# Mutating a minibinder against an AraC family regulator

The starting design was a 93-residue minibinder that laid a strand and two helices against its target, an AraC family transcriptional regulator from Myxacorys almedinensis, possibly represented here by a single domain.

Target sequence: MKLKMTLTNLLDMFEEFQSQTGSPYRVNGCETFLQLPRQFGSGLIRHWHLRDGLDLYLQTHHLIEEMTVESHNQYSMFGLCYCVSGSVNMLVNPSCSEMIIHPGSCLSVNMTEAYAAGQLPAKQPICLVEIAIAPHMLQTLLQDELSRIC

Starting binder sequence: MRYVYVKLDDDDDYIYIYFDEDGNFIVGFPKLLLDENEDPEEIALEFLENFINLLQKIAKYNVKSEEVREILENAMKFASKLLEFFRERREKR

A model of the two together, with the target as the first chain:
């Protein structure tokens, strides 16, 4: 199965997923979640808005068939991604080498208008944790360090 | 795109770094095994603690590439700030 999206911010992902799969997402306070339709197996995307420019994502999947998600990202973001379980193939700017993410892998990604593709294999448990950081939040975190120089 | 591979004394520990012409980068490093946990903020805390420990371990080696050194220093800085943020949230819960 292949999903294609154009995103102007990361949260647009929930609306795109709902539109293309029919699975509604739910919002409860600072938490958003989307469960994949049963014909894909089991899949859950959870999100917590922690503060302005800082978000936490948890993805848990056990798919019946392989899923490829391609995105054209029209926003800037810095991310830390940790693979708890499963293996995921990732391509960033499709002219680049394919990367395989394994259990225990951590990726630091600085994205500025990028094409990305993730391939989620079938018939294995997958668990990913991601911390998403907007550019203004990254500057704030780094600026506290600089303001202490004096 | 460049790939930099830094092998540590122990064969299981390494990092790799990719850069593109637009300033995007990907840092991959050794497999970190965490205990299973259902609380995502606890997972983030454990991940950040292990990430920082790994970066400190790598910093003990004489890394000669200035580009790699700057990436490691910046990663350490913002990871430490993120860890502080998650620890403060846990204390208030």
């Amino acid at each position: 199965m292949k999903l294609k999206m154009t995103l102007t911010n990361l949260l647009d992902m929930f609306e795109e997923f709902q539109s293309q799969t029919g699975s509604p997402y739910r919002v409860n306070g600072c938490e958003t979640f989307l469960q994949l339709p049963r014909q894909f197996g089991s899949g859950l995307i959870r999100h917590w808005h922690l503060r302005d420019g800082l978000d936490l994502y948890l993805q848990t999947h056990h798919l019946i068939e392989e899923m490829t998600v391609e995105s054209h990202n029209q926003y800037s973001m810095f991310g830390l991604c940790y693979c708890v379980s499963g293996s995921v193939n990732m391509l960033v700017n499709p002219s680049c080498s394919e990367m395989i993410i394994h259990p225990g892998s951590c990726l630091s990604v600085n994205m500025t208008e990028a094409y990305a593709a993730g391939q989620l294999p079938a018939k294995q448990p997958i668990c990913l944790v991601e911390i998403a950081i907007a550019p203004h939040m990254l500057q704030t975190l780094l600026q506290d360090e600089l303001s202490r120089i004096c | 795109m460049r790939y930099v591979y830094v092998k540590l004394d122990d064969d299981d520990d390494y990092i790799y770094i990719y850069f593109d012409e637009d300033g995007n980068f990907i840092v991959g490093f050794p497999k970190l095994l965490l205990d299973e946990n259902e609380d995502p903020e606890e997972i983030a805390l454990e991940f950040l603690e292990n990430f920082i420990n790994l970066l400190q371990k790598i910093a003990k080696y004489n890394v000669k590439s200035e580009e790699v050194r700057e990436i490691l220093e910046n990663a350490m800085k913002f990871a430490s700030k993120l860890l502080e943020f998650f620890r403060e949230r846990r204390e208030k819960r």

The binder's third strand lay along target residues C106 to N110, and the following loop met target Y82. Its first helix rested on target strand residues including W48, L80 and I131, while its second reached target L50, L54 and the helical L138, L141 and L142.

All structures and binding effects described here were calculated, not observed in experiments. Each variant was made from, and compared with, the best design so far, called the reference. Mutations always refer to the binder.

## 1. N24E+V27I

In the binder's third strand, N24 packed on target N110, and V27 grazed target C106, L107 and S108. The pair was predicted to weaken binding. No reliable pose emerged, so the cost of the added negative charge could not be separated from that of the larger branched side chain.

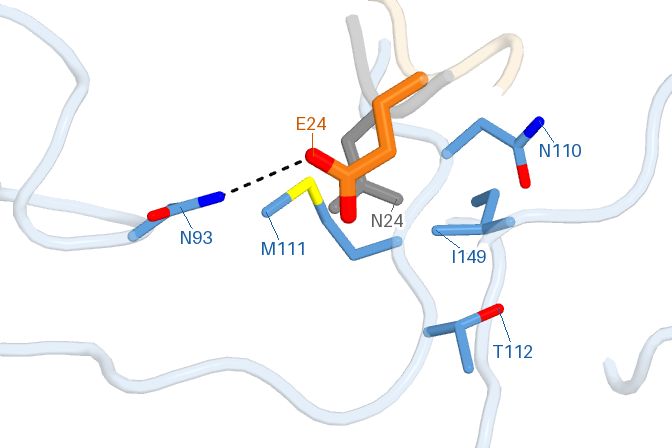
N24E near target N93, N110, M111 and T112, with the old side chain gray, the new one orange and target residues blue, as in all close-ups. The close-ups each come from a single predicted structure, whose polar contacts are dashed; the discussion ignores those that don't recur across predictions.

## 2. L32M+P40Y+R89Q

Loop residue L32 packed on target Y82 and made backbone hydrogen bonds with it and target G104. P40, in the first helix, lay on target W48, and R89, in the second, brushed target L50. Predicted affinity fell. The variant could not be placed with confidence, leaving the responsible mutation unidentified.

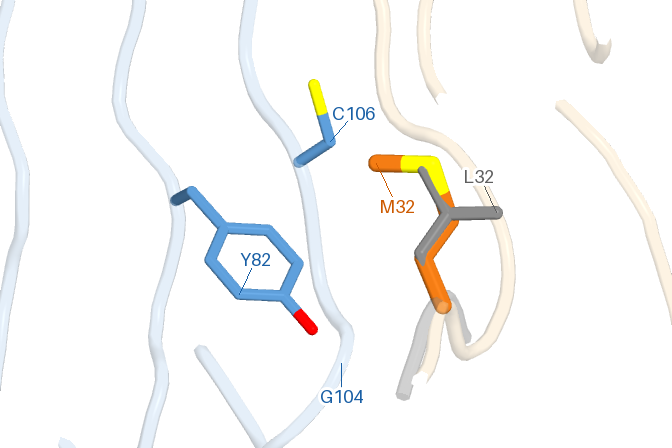
L32M with target Y82, G104 and C106.

## 3. F86V+R89W

In the second helix, F86 packed against target L50 and I131, while R89 only skimmed L50. The calculation disfavored this variant and gave no dependable pose. Valine may have been too short to cover the surface the phenyl ring had reached, although the bulky tryptophan could also have contributed.

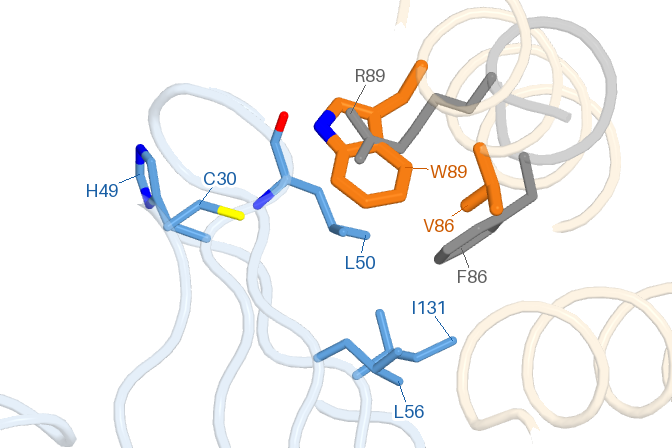
F86V and R89W with target H49, L50, L56 and I131.

## 4. I26P+F29S

Both positions lay in the third strand, I26 against target M99 and L107, and F29 against target C106. The modelled interaction got weaker, and its geometry was uncertain. Proline lacks the amide hydrogen used in strand pairing and serine offers little nonpolar surface, so either could have undermined this edge.

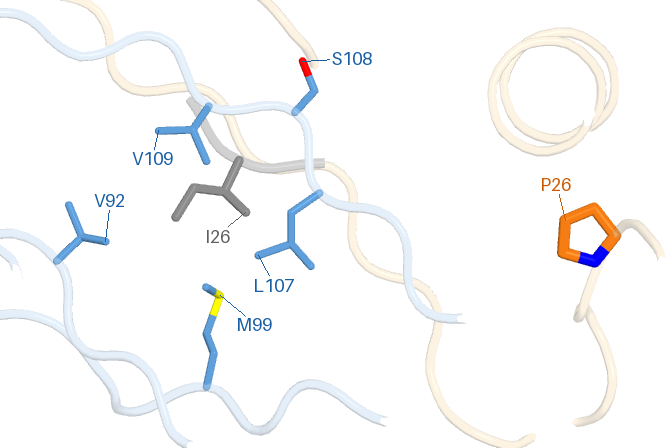
I26P, laid onto the earlier design's pose, with target V92, M99 and L107.

## 5. F25W+P40M+F47W

Strand residue F25 touched target S108, and P40 touched target W48. F47, in the first helix, sat among target L80, Y82, C106 and I131. Together the mutations lowered predicted affinity. Each added bulk, so crowding was plausible, but there was no trustworthy pose in which to check it.

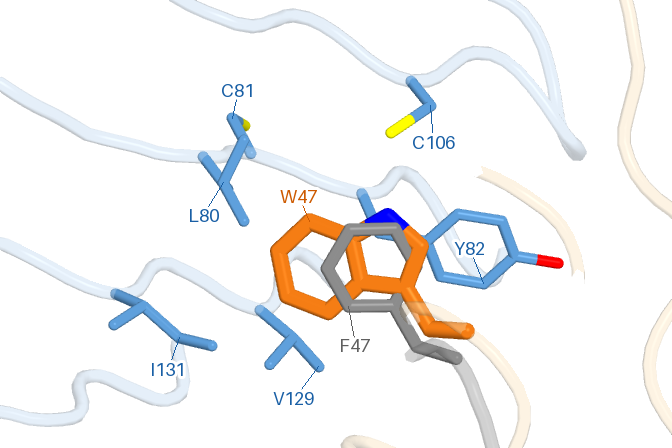
F47W with target L80, Y82, C106 and I131.

## 6. L32K+P40R

Positive charges replaced L32 and P40, which had packed on target Y82 and W48, respectively. This combination was disfavored by the calculation. No convincing placement was found; charged groups may have been poorly suited to these largely nonpolar contacts.

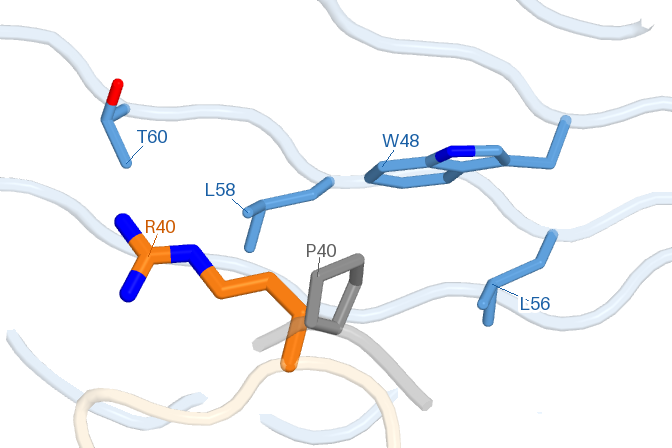
P40R with target W48, L56 and L58.

## 7. F47Y+K81L

This variant added a hydroxyl to F47, which faced target L80, Y82, C106 and I131, and replaced K81, which leaned on target L141 from the second helix. Binding was predicted to weaken, and the pose was unresolved. Burying a hydroxyl without a hydrogen-bond partner offered a possible explanation. The starting design remained the reference.

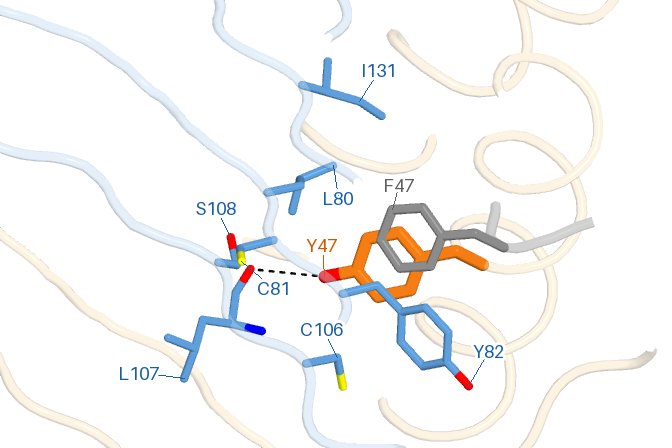
F47Y with target L80, Y82, C106 and I131.

## 8. V27I+K77L+F78K

V27 had only glancing contact with target C106 to S108. In the second helix, K77 packed on target L142, and binder F78 on target F78, L80, I133 and L138. The modelled interaction got much stronger, and the variant became the reference.

The pose shifted. I27 formed a backbone hydrogen bond with target C106, and L77 kept the contact with target L142. K78 packed on target F78 and L138 and hydrogen-bonded to target N110. Lysine plausibly suited this boundary because its hydrocarbon stem could cover nonpolar residues while its amine reached a polar partner. No mutation was isolated, however, and V27I had also been part of the disfavored variant 1.

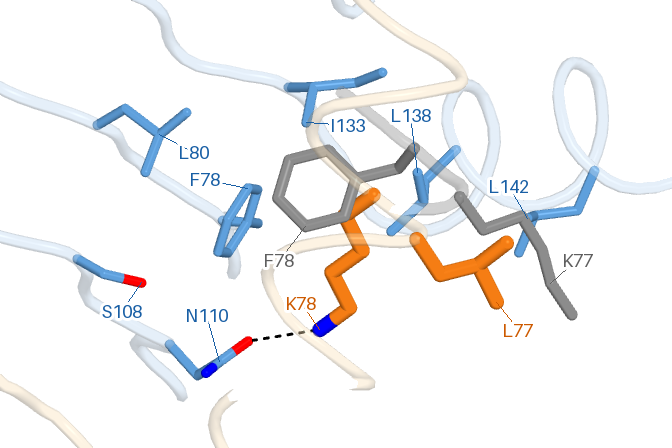
F78K and K77L with target F78, N110, L138 and L142.

## 9. P40I+K81L

P40 still rested on target W48, while K81 now touched target L141 and L142. Predicted affinity rose, and both mutations were carried forward.

I40 reached target L56 as well as W48, and L81 added target E145 to its contacts, although L77 lost its packing on target L142. Compact aliphatic side chains appeared to suit both patches. Tyrosine, methionine and arginine at position 40, and K81L itself, had occurred in disfavored variants, but with different accompanying mutations and an earlier reference.

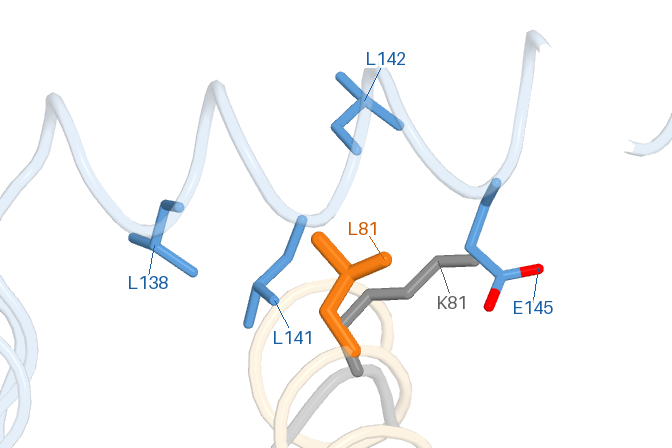
K81L with target L138, L141, L142 and E145.

## 10. F29W+E41D

F29 packed on target Y82 and C106 and paired its backbone with target G104. E41, in the first helix, lightly touched target L50 and L56. The calculation strongly disfavored the pair.

In a shifted pose, W29 made a backbone hydrogen bond with target C106 but lost the phenylalanine's packing, and D41 merely brushed target L56. The indole may have fitted poorly here, consistent with the earlier setback involving F29S, though neither substitution was tested alone.

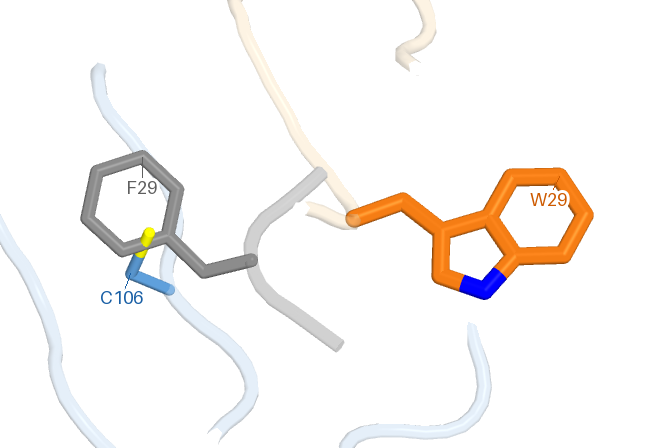
F29W with target C106, the old binder laid onto the new pose.

## 11. A44V+L48Q

Within the first helix, A44 made marginal contact with target L56 and I131, and L48 packed on I131. Predicted affinity fell sharply, with no credible pose. Glutamine may have brought a polar group into a nonpolar patch, or valine may have crowded a space suited to alanine.

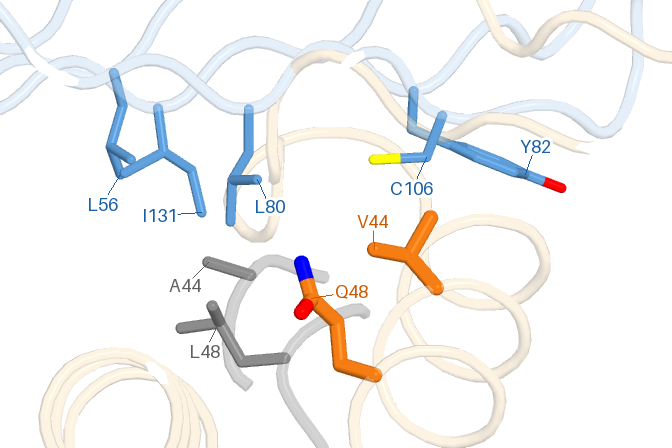
A44V and L48Q, laid onto the earlier design's pose, with target L56, L80 and I131.

## 12. L48P+R89K

L48 lay on target I131, and R89 sat near the like charge of target R51. Predicted affinity was essentially unchanged, and the reference was kept.

The pose moved, with P48 packing on target L80 and I131 and K89 just reaching target L50. Proline usually strains a helix, but unlike glutamine it preserved a nonpolar contact, which may explain its tolerance. Relief of charge repulsion could also have offset a cost.

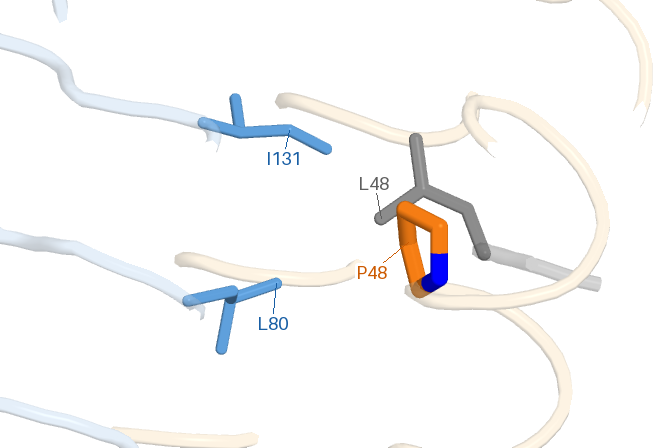
L48P with target L80 and I131.

## 13. I43Y+I71V

I43, in the first helix, packed on target V129, whereas I71, in the second, had no persistent target contact. These mutations were predicted to strengthen binding and were adopted into the reference.

Y43 spanned target Y82, V84 and V129, while V71 stayed out of the interface. The broader ring was the likelier contributor, although it was not tested separately. The pose also shifted: binder G23 and N24 gained hydrogen bonds to target N110 and T112, respectively, while contacts from binder Y18, D20 and D22 to target M99, S97 and S95 were lost.

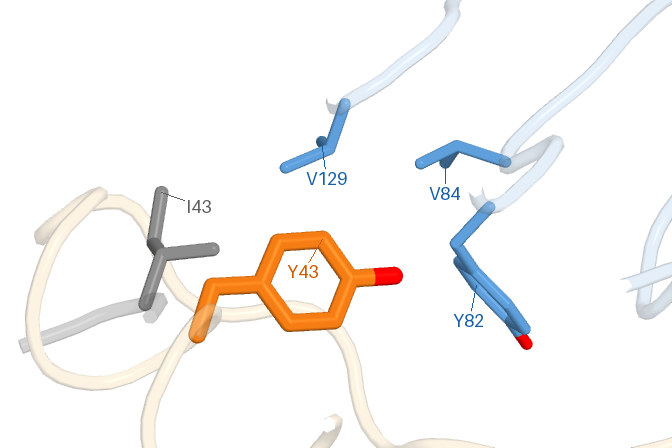
I43Y with target Y82, V84 and V129.

## 14. G28L+L34V

Strand residue G28 scarcely met target C106 and L107, while loop residue L34 packed on target Y82 and hydrogen-bonded to it through the backbone. The modelled interaction stayed about as strong, so neither mutation was retained.

L28 gained packing on target M99 and L107, and V34 kept the Y82 packing without the hydrogen bond. Binder I26 lost contact with target V109 and M111, suggesting that gains and losses roughly cancelled.

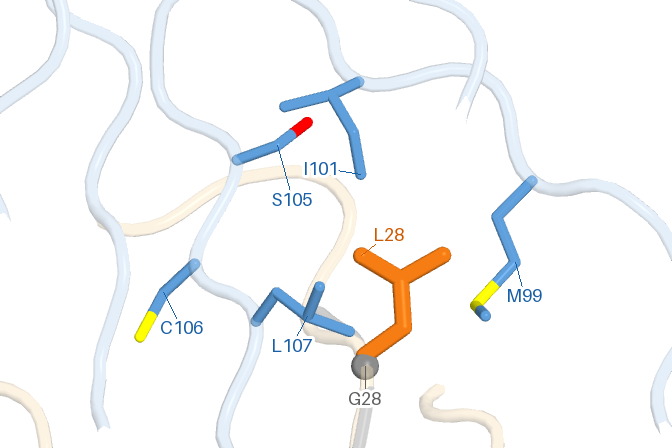
G28L with target M99, C106 and L107.

## 15. F29P+F47Y+F51L

F29 packed on target C106 and paired with its backbone. In the first helix, F47 covered target L80, C81, Y82 and C106, and F51 covered target L80, C106 and S108. The variant was predicted to weaken binding greatly and had no well-defined pose.

Proline could have disrupted strand pairing, tyrosine buried a hydroxyl, and leucine reduced coverage. Their shares were unknown, but every variant altering F29 or F47 had been disfavored.

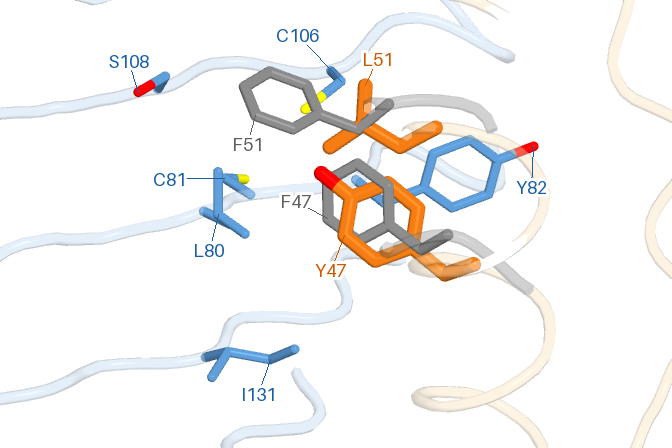
F47Y and F51L with target L80, Y82, C106 and S108.

## 16. G23H+F25T

In the third strand, G23 and F25 both hydrogen-bonded to target N110 through their backbones, and F25 also packed on target F78 and N110. The modelled interaction got far weaker.

The binder took a different pose, in which H23 had no stable target contact and T25 only grazed target P103, G104 and S105. Losing glycine's conformational freedom, the phenyl ring, or both may have released this end of the strand.

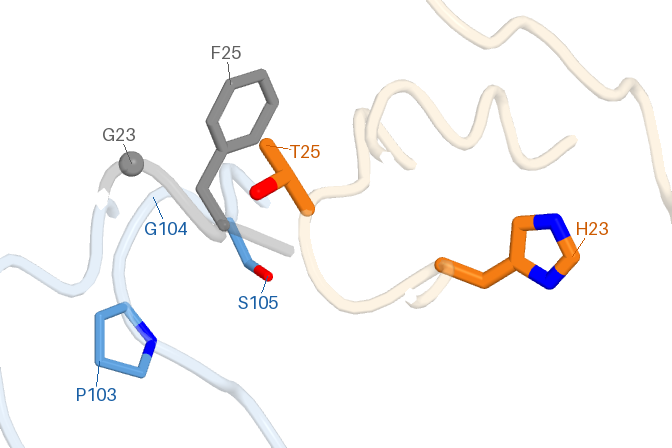
G23H and F25T with target P103, G104 and S105, the old binder laid onto the new pose.

## The resulting design and the target's preferences

Variant 13, carrying V27I+P40I+I43Y+I71V+K77L+F78K+K81L, was the best overall. Its predicted affinity was far above that of the starting design, and its interface was modelled with confidence.

Final binder sequence: MRYVYVKLDDDDDYIYIYFDEDGNFIIGFPKLLLDENEDIEEYALEFLENFINLLQKIAKYNVKSEEVREVLENAMLKASLLLEFFRERREKR

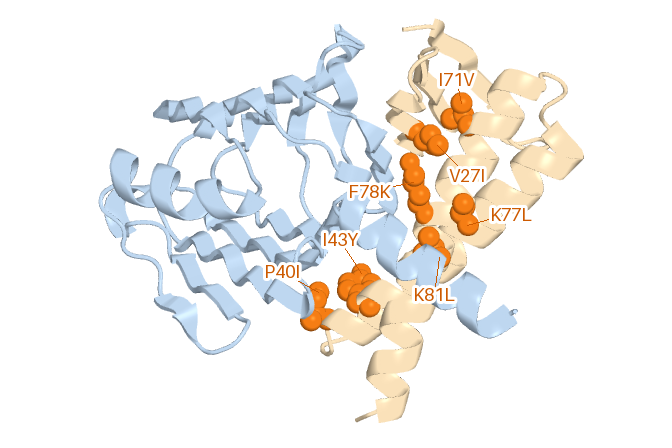
The whole final complex, with the target pale blue, the binder pale orange and side chains that differ from the start as orange spheres.

The predictions favored a binder strand paired with the target's edge, with F25, I27 and F29 making backbone hydrogen bonds to target N110, S108 and C106. They also favored nonpolar coverage from the first helix: a branched aliphatic residue at 40 over target W48 and L56, tyrosine at 43 over target Y82, V84 and V129, and phenylalanines at 47 and 51 over target L80 and C106. In the second helix, the preferred design had a long, polar-tipped side chain at 78 reaching target N110, leucine at 81 against target L141 and L142, and L82, F85 and F86 covering the patch around target L50 and L54.

Because mutations came in groups, these preferences remain inferences. The calculations argued against proline in the pairing strand, replacing G23 or the phenylalanines at 25, 29, 47, 51 and 86, and putting charged or polar side chains at 32, 40 and 48. Extra packing was not favored when it came with the loss of existing contacts.